A helical minibinder against a fimbrial usher protein

The surface this binder covers is a patch of beta strands and neighboring loops, where aromatic side chains lie among polar and acidic ones. It belongs to a fimbria/pilus outer membrane usher protein from Vibrionaceae, and the sequence here may be a single domain of it.

Target sequence: LAHDLNEDPENRKKADLTYRASWAQFRGGLNGTSGNYDYFAEMAGSVSTLDGKIFPANEVYDSFAVVSTSGFDGIPVKYENQIVGVTDEDGYLLVPWATAYYTAKYEIDPLTLPANAAFSTTEQFASIHAGYGYLLEFPIELQIALSMTVVDENHLVLPFGTFGRSETGLVSQIGWDGFTYFEGVDPGSYILFYPQGQSPCKVSIEGLYERESQKIQTLNSQVCLKTEDEAAL

Starting binder: QDERERFMAMFRAFFERAKERNPEYPEELERMFERFEAIFGPDGDDPEDRREDRHEFHMMFFRMWFRFLRVFRRREAEEDEERQ

Nothing here is measured in a laboratory: the structures are computed, and every outcome is a prediction drawn from them. Each variant is made from the best design so far and compared with it. Substitutions are always in the 84-residue binder, and residues numbered above 100 are always the target's.

R70, in binder helix 3, touches target A118, hydrogen bonds to the F119 backbone and forms a salt bridge with E183. Is the R70K variant predicted to be a stronger or weaker binder than the starting design?

Result: Weaker, and the model cannot place it with confidence. Lysine keeps the charge, but probably cannot bridge a backbone group and a carboxylate as arginine's broad guanidinium group does.

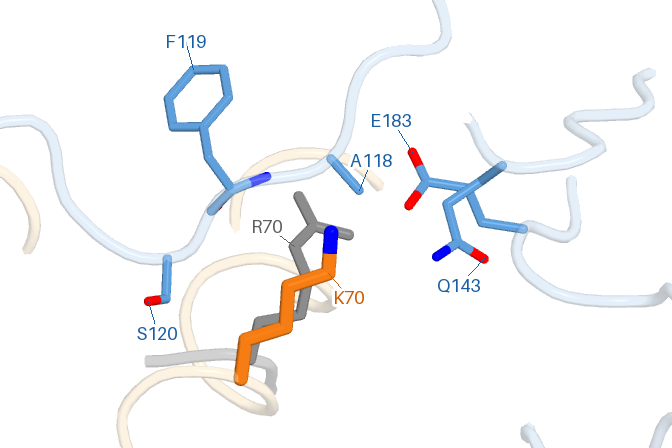
R70K laid onto the earlier pose near target A118, F119 and E183, with the old side chain gray, the new one orange and target residues blue. Throughout, dashed lines are the polar contacts of just the one model drawn; the discussion ignores those that don't recur across predictions.

F7, in helix 1, rests against target F160 and Q173. How would F7R change the modelled interaction?

Result: It would weaken it, leaving no reliable pose. A charge is probably a poor substitute for a nonpolar ring beside F160.

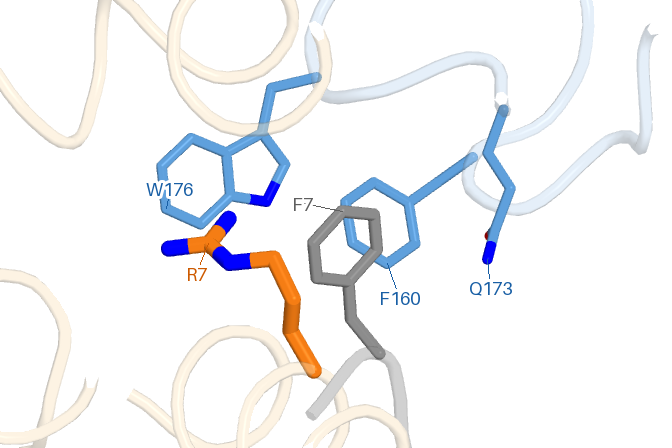
F7R laid onto the earlier pose near target F160, Q173 and W176.

F66, in helix 3, lies across target L170, S172, Y181, F182 and E183. Where does the F66Y variant land in the predictions relative to the starting design?

Result: Far above it, so F66Y is carried forward. Tyrosine keeps these contacts except S172 and adds a hydrogen bond to the V171 backbone. The pose shifts, bringing binder R6 against F160 and W176, and binder F7 against W176. The hydroxyl likely anchors a ring that already suits this spot.

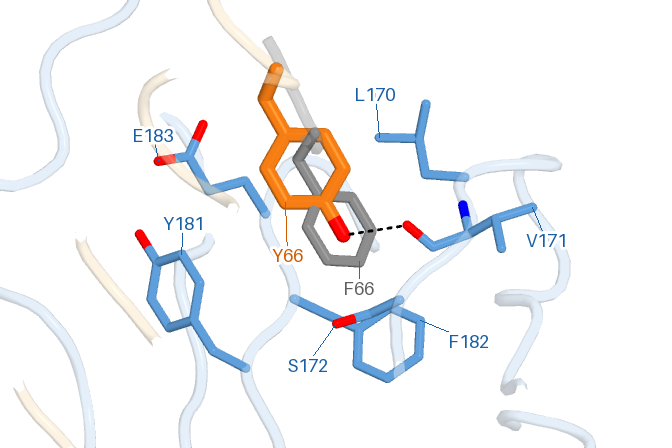
F66Y with target L170, V171, Y181, F182 and E183.

In the F66Y design, binder R6 lies against target F160 and W176, and binder F62 in helix 3 against S172 and Q173. Is the variant with R6M and F62Y expected to bind more strongly or more weakly?

Result: More weakly. M6 keeps only F160, while Y62 touches S172 and Y181 and hydrogen bonds to Q173. Binder M10 loses F160, G161 and Q173, suggesting that helix 1 sits less well, though either substitution could be responsible.

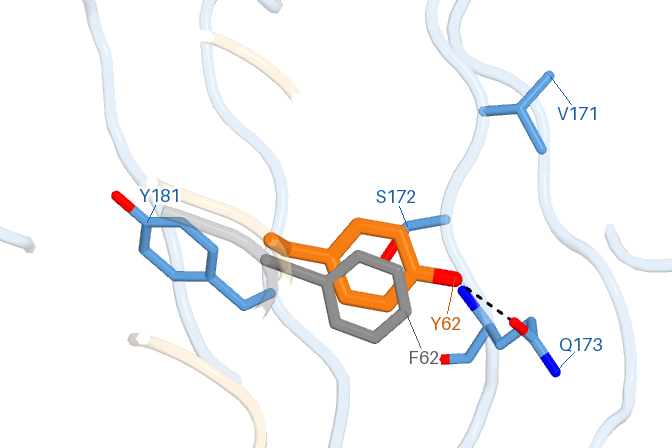
F62Y with target S172, Q173 and Y181.

Binder F7 touches target F160 and W176, and F62 touches S172 and Q173. How would F7E with F62I change the predicted interaction?

Result: It would weaken it greatly, and no dependable pose emerges. A carboxylate beside aromatic rings and a branched side chain replacing a flat one are both plausible causes.

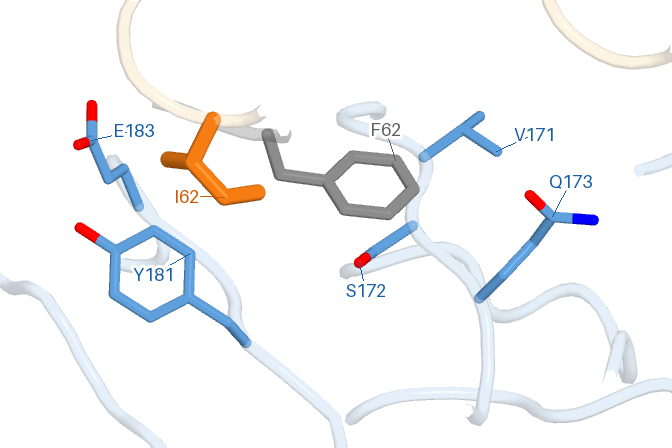
F62I laid onto the earlier pose near target S172, Q173 and Y181.

R63, in helix 3, hydrogen bonds to the backbone of target A115 and leans on Y181. Where does the R63Q variant land in the predictions relative to the best design so far?

Result: Far below it. Q63 keeps Y181 but loses the bond to A115, probably because glutamine is too short. The pose shifts, with binder R6 leaving W176 and M10 leaving F160 and G161.

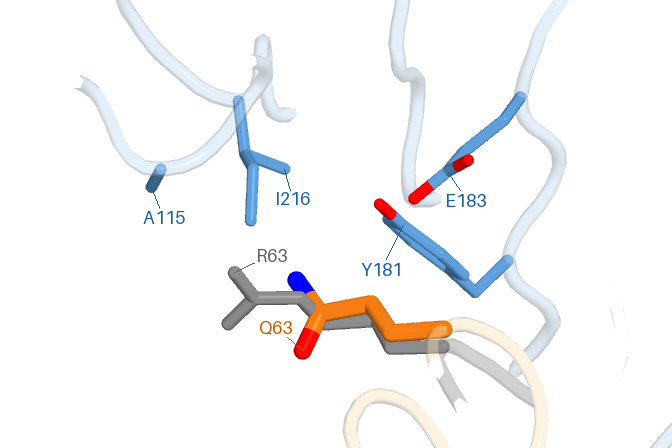
R63Q with target A115, Y181 and I216.

Binder H55 touches target F179, while E81, later in helix 3, has no lasting contact. Is the variant with H55Y and E81K a stronger or weaker predicted binder?

Result: Much weaker, with its placement uncertain. The larger ring may crowd the area around F179, but the charge reversal at 81 cannot be excluded.

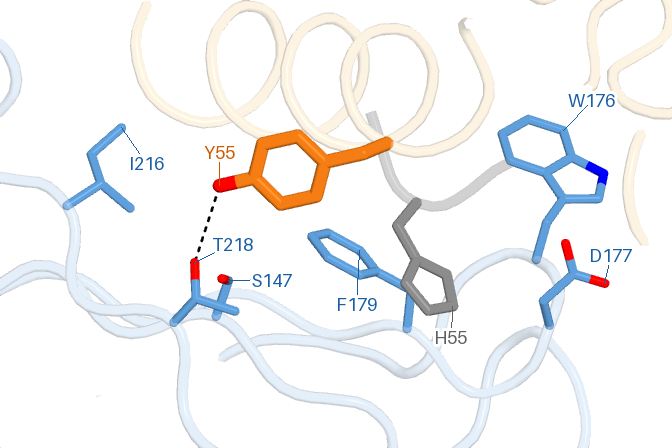
H55Y with target W176, D177 and F179.

Binder R63 meets target A115 and Y181, whereas R83, near the chain's end, has no stable partner. How would R63Q with R83N change the modelled interaction?

Result: It would weaken it sharply. The A115 bond again disappears, and N83 stays off the target. Since R63Q alone does similar harm, it is the likely cause.

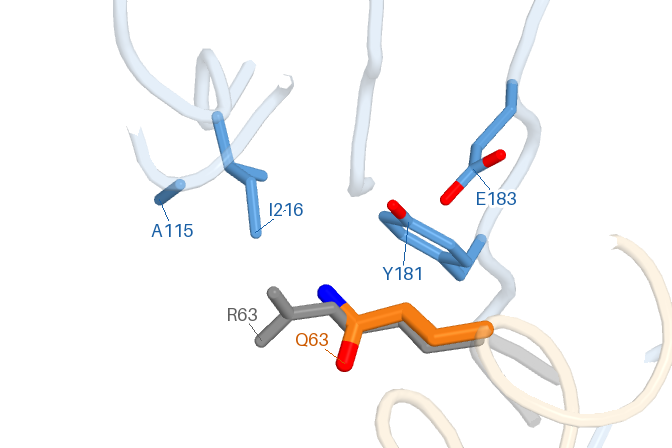
R63Q with target A115, Y181 and E183.

H58, in helix 3, hydrogen bonds to the backbone of target Q173 and touches I174 and F179. Where does the H58Q variant land in the predictions?

Result: Far below the best design so far. Q58 keeps F179, but now touches W176 and bonds to its backbone instead. The pose shifts, and helix 1 loses contacts, including binder F14 with F163. Histidine's rigid ring may hold an alignment that flexible glutamine cannot.

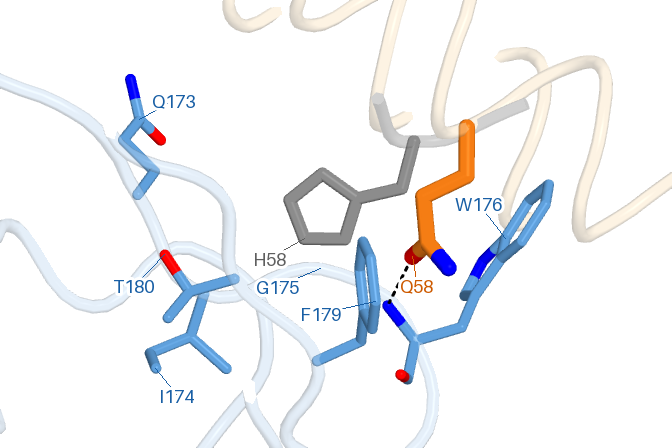
H58Q with target Q173, I174, W176 and F179.

Binder F62 covers target S172 and Q173, and R67, also in helix 3, touches F119. Is the variant with F62Y and R67M predicted to be stronger or weaker?

Result: Much weaker. Y62 adds a hydrogen bond to Q173 and M67 adds contact with S120, but the pose moves and binder F7 leaves F160. The local gains do not explain the drop, and this pair cannot tell the substitutions apart.

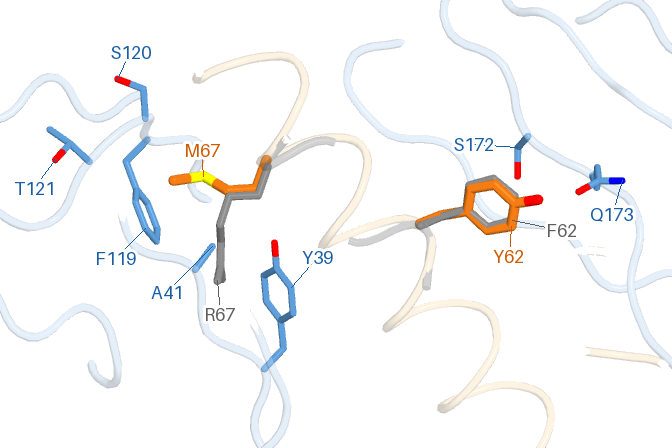
F62Y and R67M near target F119, S120, S172 and Q173, with the old binder laid onto the new pose.

Binder Y25 sits in a loop without regular target contact, and M59 in helix 3 nestles against F179, Y181 and I216. How would Y25F with M59L change the predicted interaction?

Result: It would weaken it. F25 still has no partner, L59 loses F179, and binder R6 and M10 shed contacts. Leucine may lack the reach to span this hydrophobic patch, although Y25F could also contribute.

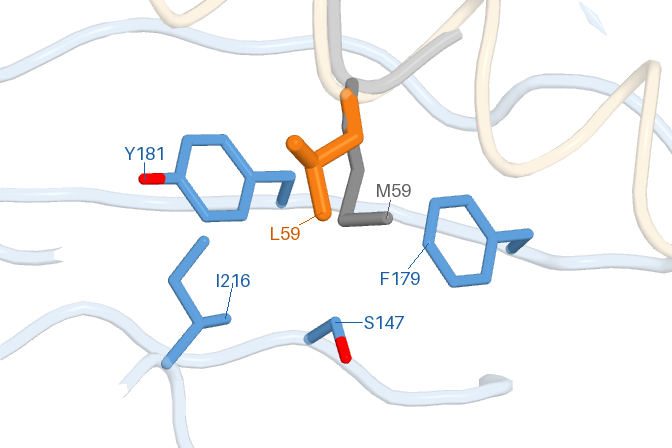
M59L with target F179, Y181 and I216.

Binder F62 sits over target S172 and Q173. Where does F62Y alone land in the predictions?

Result: Far below the best design so far. Y62 hydrogen bonds to both the side chain and backbone of Q173, yet binder R6 loses W176, M10 loses F160 and F14 loses V171. Accommodating the hydroxyl probably unsettles helix 1. F62Y could thus account for the losses in the earlier pairs containing it, though the contacts do not explain the milder drop with R6M.

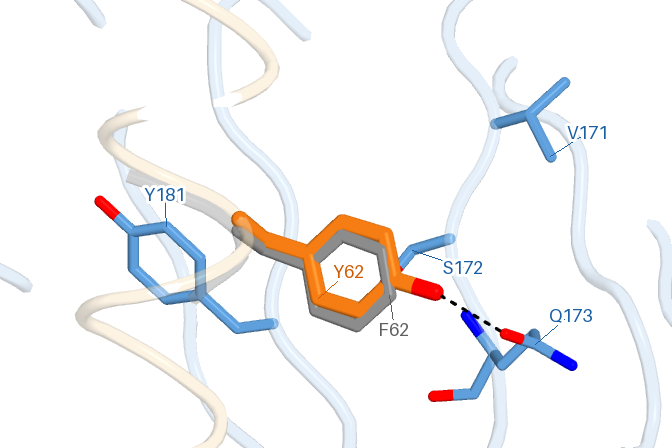
F62Y with target V171, S172 and Q173.

R4, in helix 1, makes no consistent target contact. Is the R4E variant expected to be a stronger or weaker binder?

Result: Weaker. E4 only grazes W176, while binder R54 loses its salt bridge with D177 and H58 loses I174. Added negative charge may suit this acidic target poorly, but no direct contact explains the result.

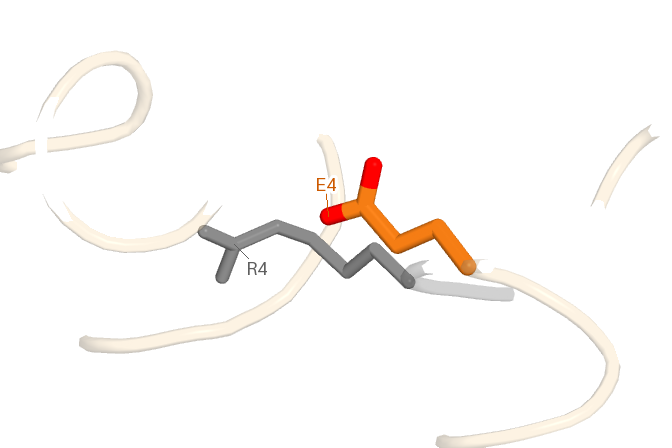
R4E, with no target residue close enough to be drawn.

Binder F7 touches target F160 and W176, while loop residue E24 has no lasting contact. How would F7M with E24K change the modelled interaction?

Result: It would strengthen it, and both substitutions join F66Y in the best design so far. M7 keeps both aromatic partners and K24 stays off the target. Binder M10 gains G175, and H55 gains a hydrogen bond to D177. Flexible, nonpolar methionine may let the helices settle, or lysine may improve the charge balance, but neither is tested alone.

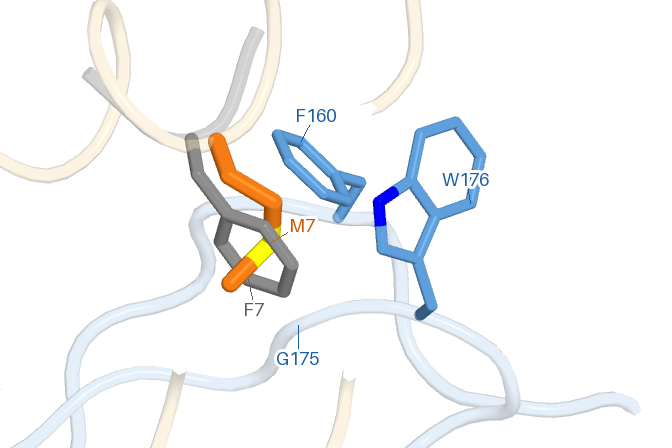
F7M with target F160, G175 and W176.

R54, in helix 3, lies against target W176 and forms a salt bridge with D177. Where does the R54K variant land in the predictions?

Result: Below the best design so far. K54 keeps W176 but loses the salt bridge, and binder R6 comes away from F160 and W176. Arginine's longer, flat-ended side chain seems better able to engage the ring and the acid together.

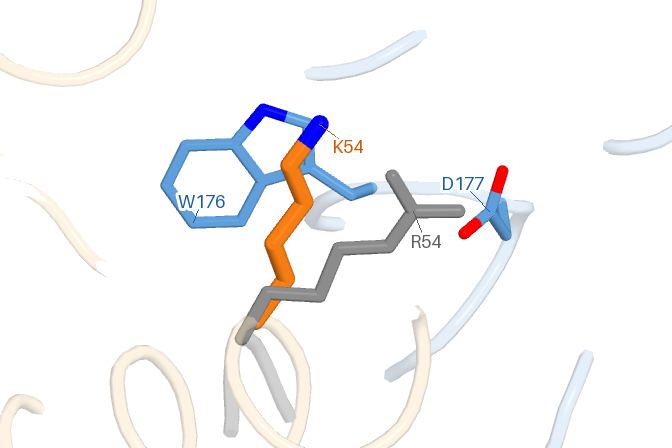
R54K with target W176 and D177.

Binder R4 has no regular partner, and F62 still meets target S172 and Q173. Is the variant with R4E and F62Y a stronger or weaker predicted binder?

Result: Much weaker, and the model finds no trustworthy arrangement. Each substitution is unfavorable alone in the F66Y design, so both may contribute.

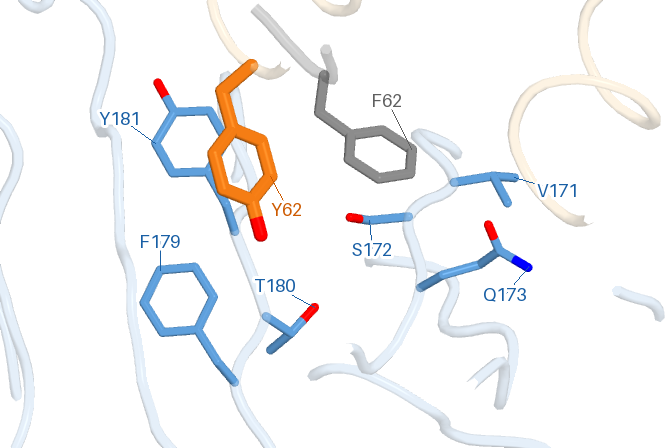
F62Y laid onto the earlier pose near target S172, Q173 and Y181.

Binder H58 still bonds to the backbone of target Q173 and touches I174 and F179. With M7 and K24 present, how would H58Q change the predicted interaction?

Result: It would weaken it greatly. Q58 again switches to the W176 backbone, while binder R6 loses W176 and R17 loses L233. The repeat suggests that histidine's particular geometry matters more than simply having a hydrogen bond.

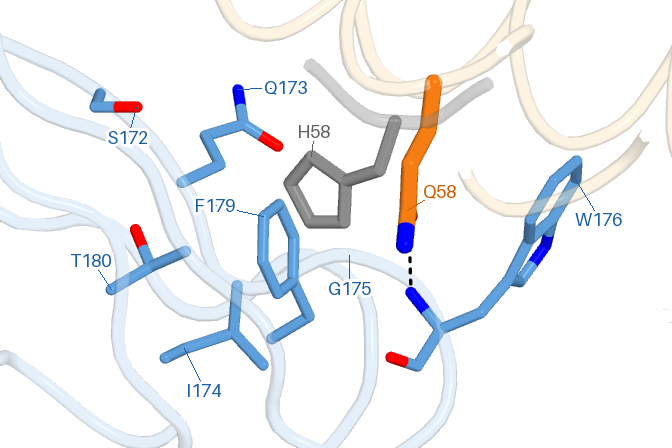
H58Q with target Q173, I174, W176 and F179.

Binder R6 rests against target F160 and W176. Where does the R6H variant land in the predictions?

Result: Far below the best design so far. H6 leaves both rings and merely brushes G161 and Q173, while binder M10 loses F160, G161 and G175. Histidine probably lacks the length to engage both rings as arginine does.

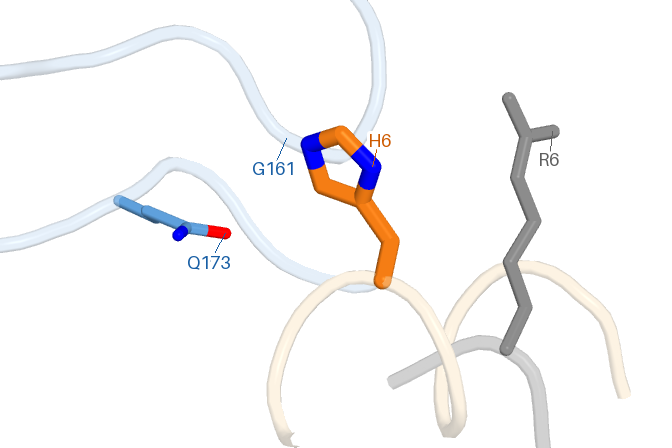
R6H near target G161 and Q173, with the old binder laid onto the new pose.

The best design overall carries F7M, E24K and F66Y. It is predicted to bind far better than the starting design, with a confidently modelled interface.

Final binder: QDERERMMAMFRAFFERAKERNPKYPEELERMFERFEAIFGPDGDDPEDRREDRHEFHMMFFRMWYRFLRVFRRREAEEDEERQ

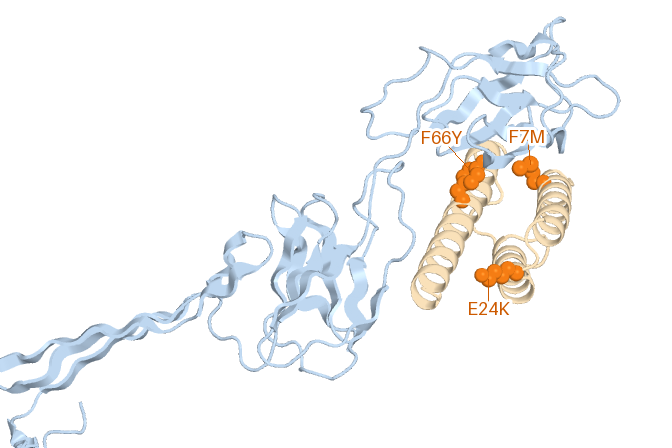
The final complex, with the target pale blue, the binder pale orange and side chains that differ from the start as orange spheres.

Along helix 3, the predictions favor tyrosine at binder position 66, bonding to the target's V171 backbone, phenylalanine at 62 over S172 and Q173, and histidine at 58, bonding to the Q173 backbone. They favor arginine at 54 for W176 and D177, at 63 for the A115 backbone, and at 70 for the F119 backbone and E183. Histidine at 55 and methionine at 59 beside F179 also look worth keeping, on evidence from paired substitutions only.

In helix 1, the predictions favor arginine at 6 and a nonpolar side chain at 7 against target F160 and W176, with methionine at 7 supported only alongside K24. Binder M10, F14, R17 and R21 extend this contact toward F163 and L233, but are untested. The predictions argue against shortening the interface arginines, even to lysine, and against a charge at 7, glutamate at 4, glutamine at 58 or tyrosine at 62. An extra hydrogen bond appears to help this interface only when helix 1 also stays seated on F160 and W176.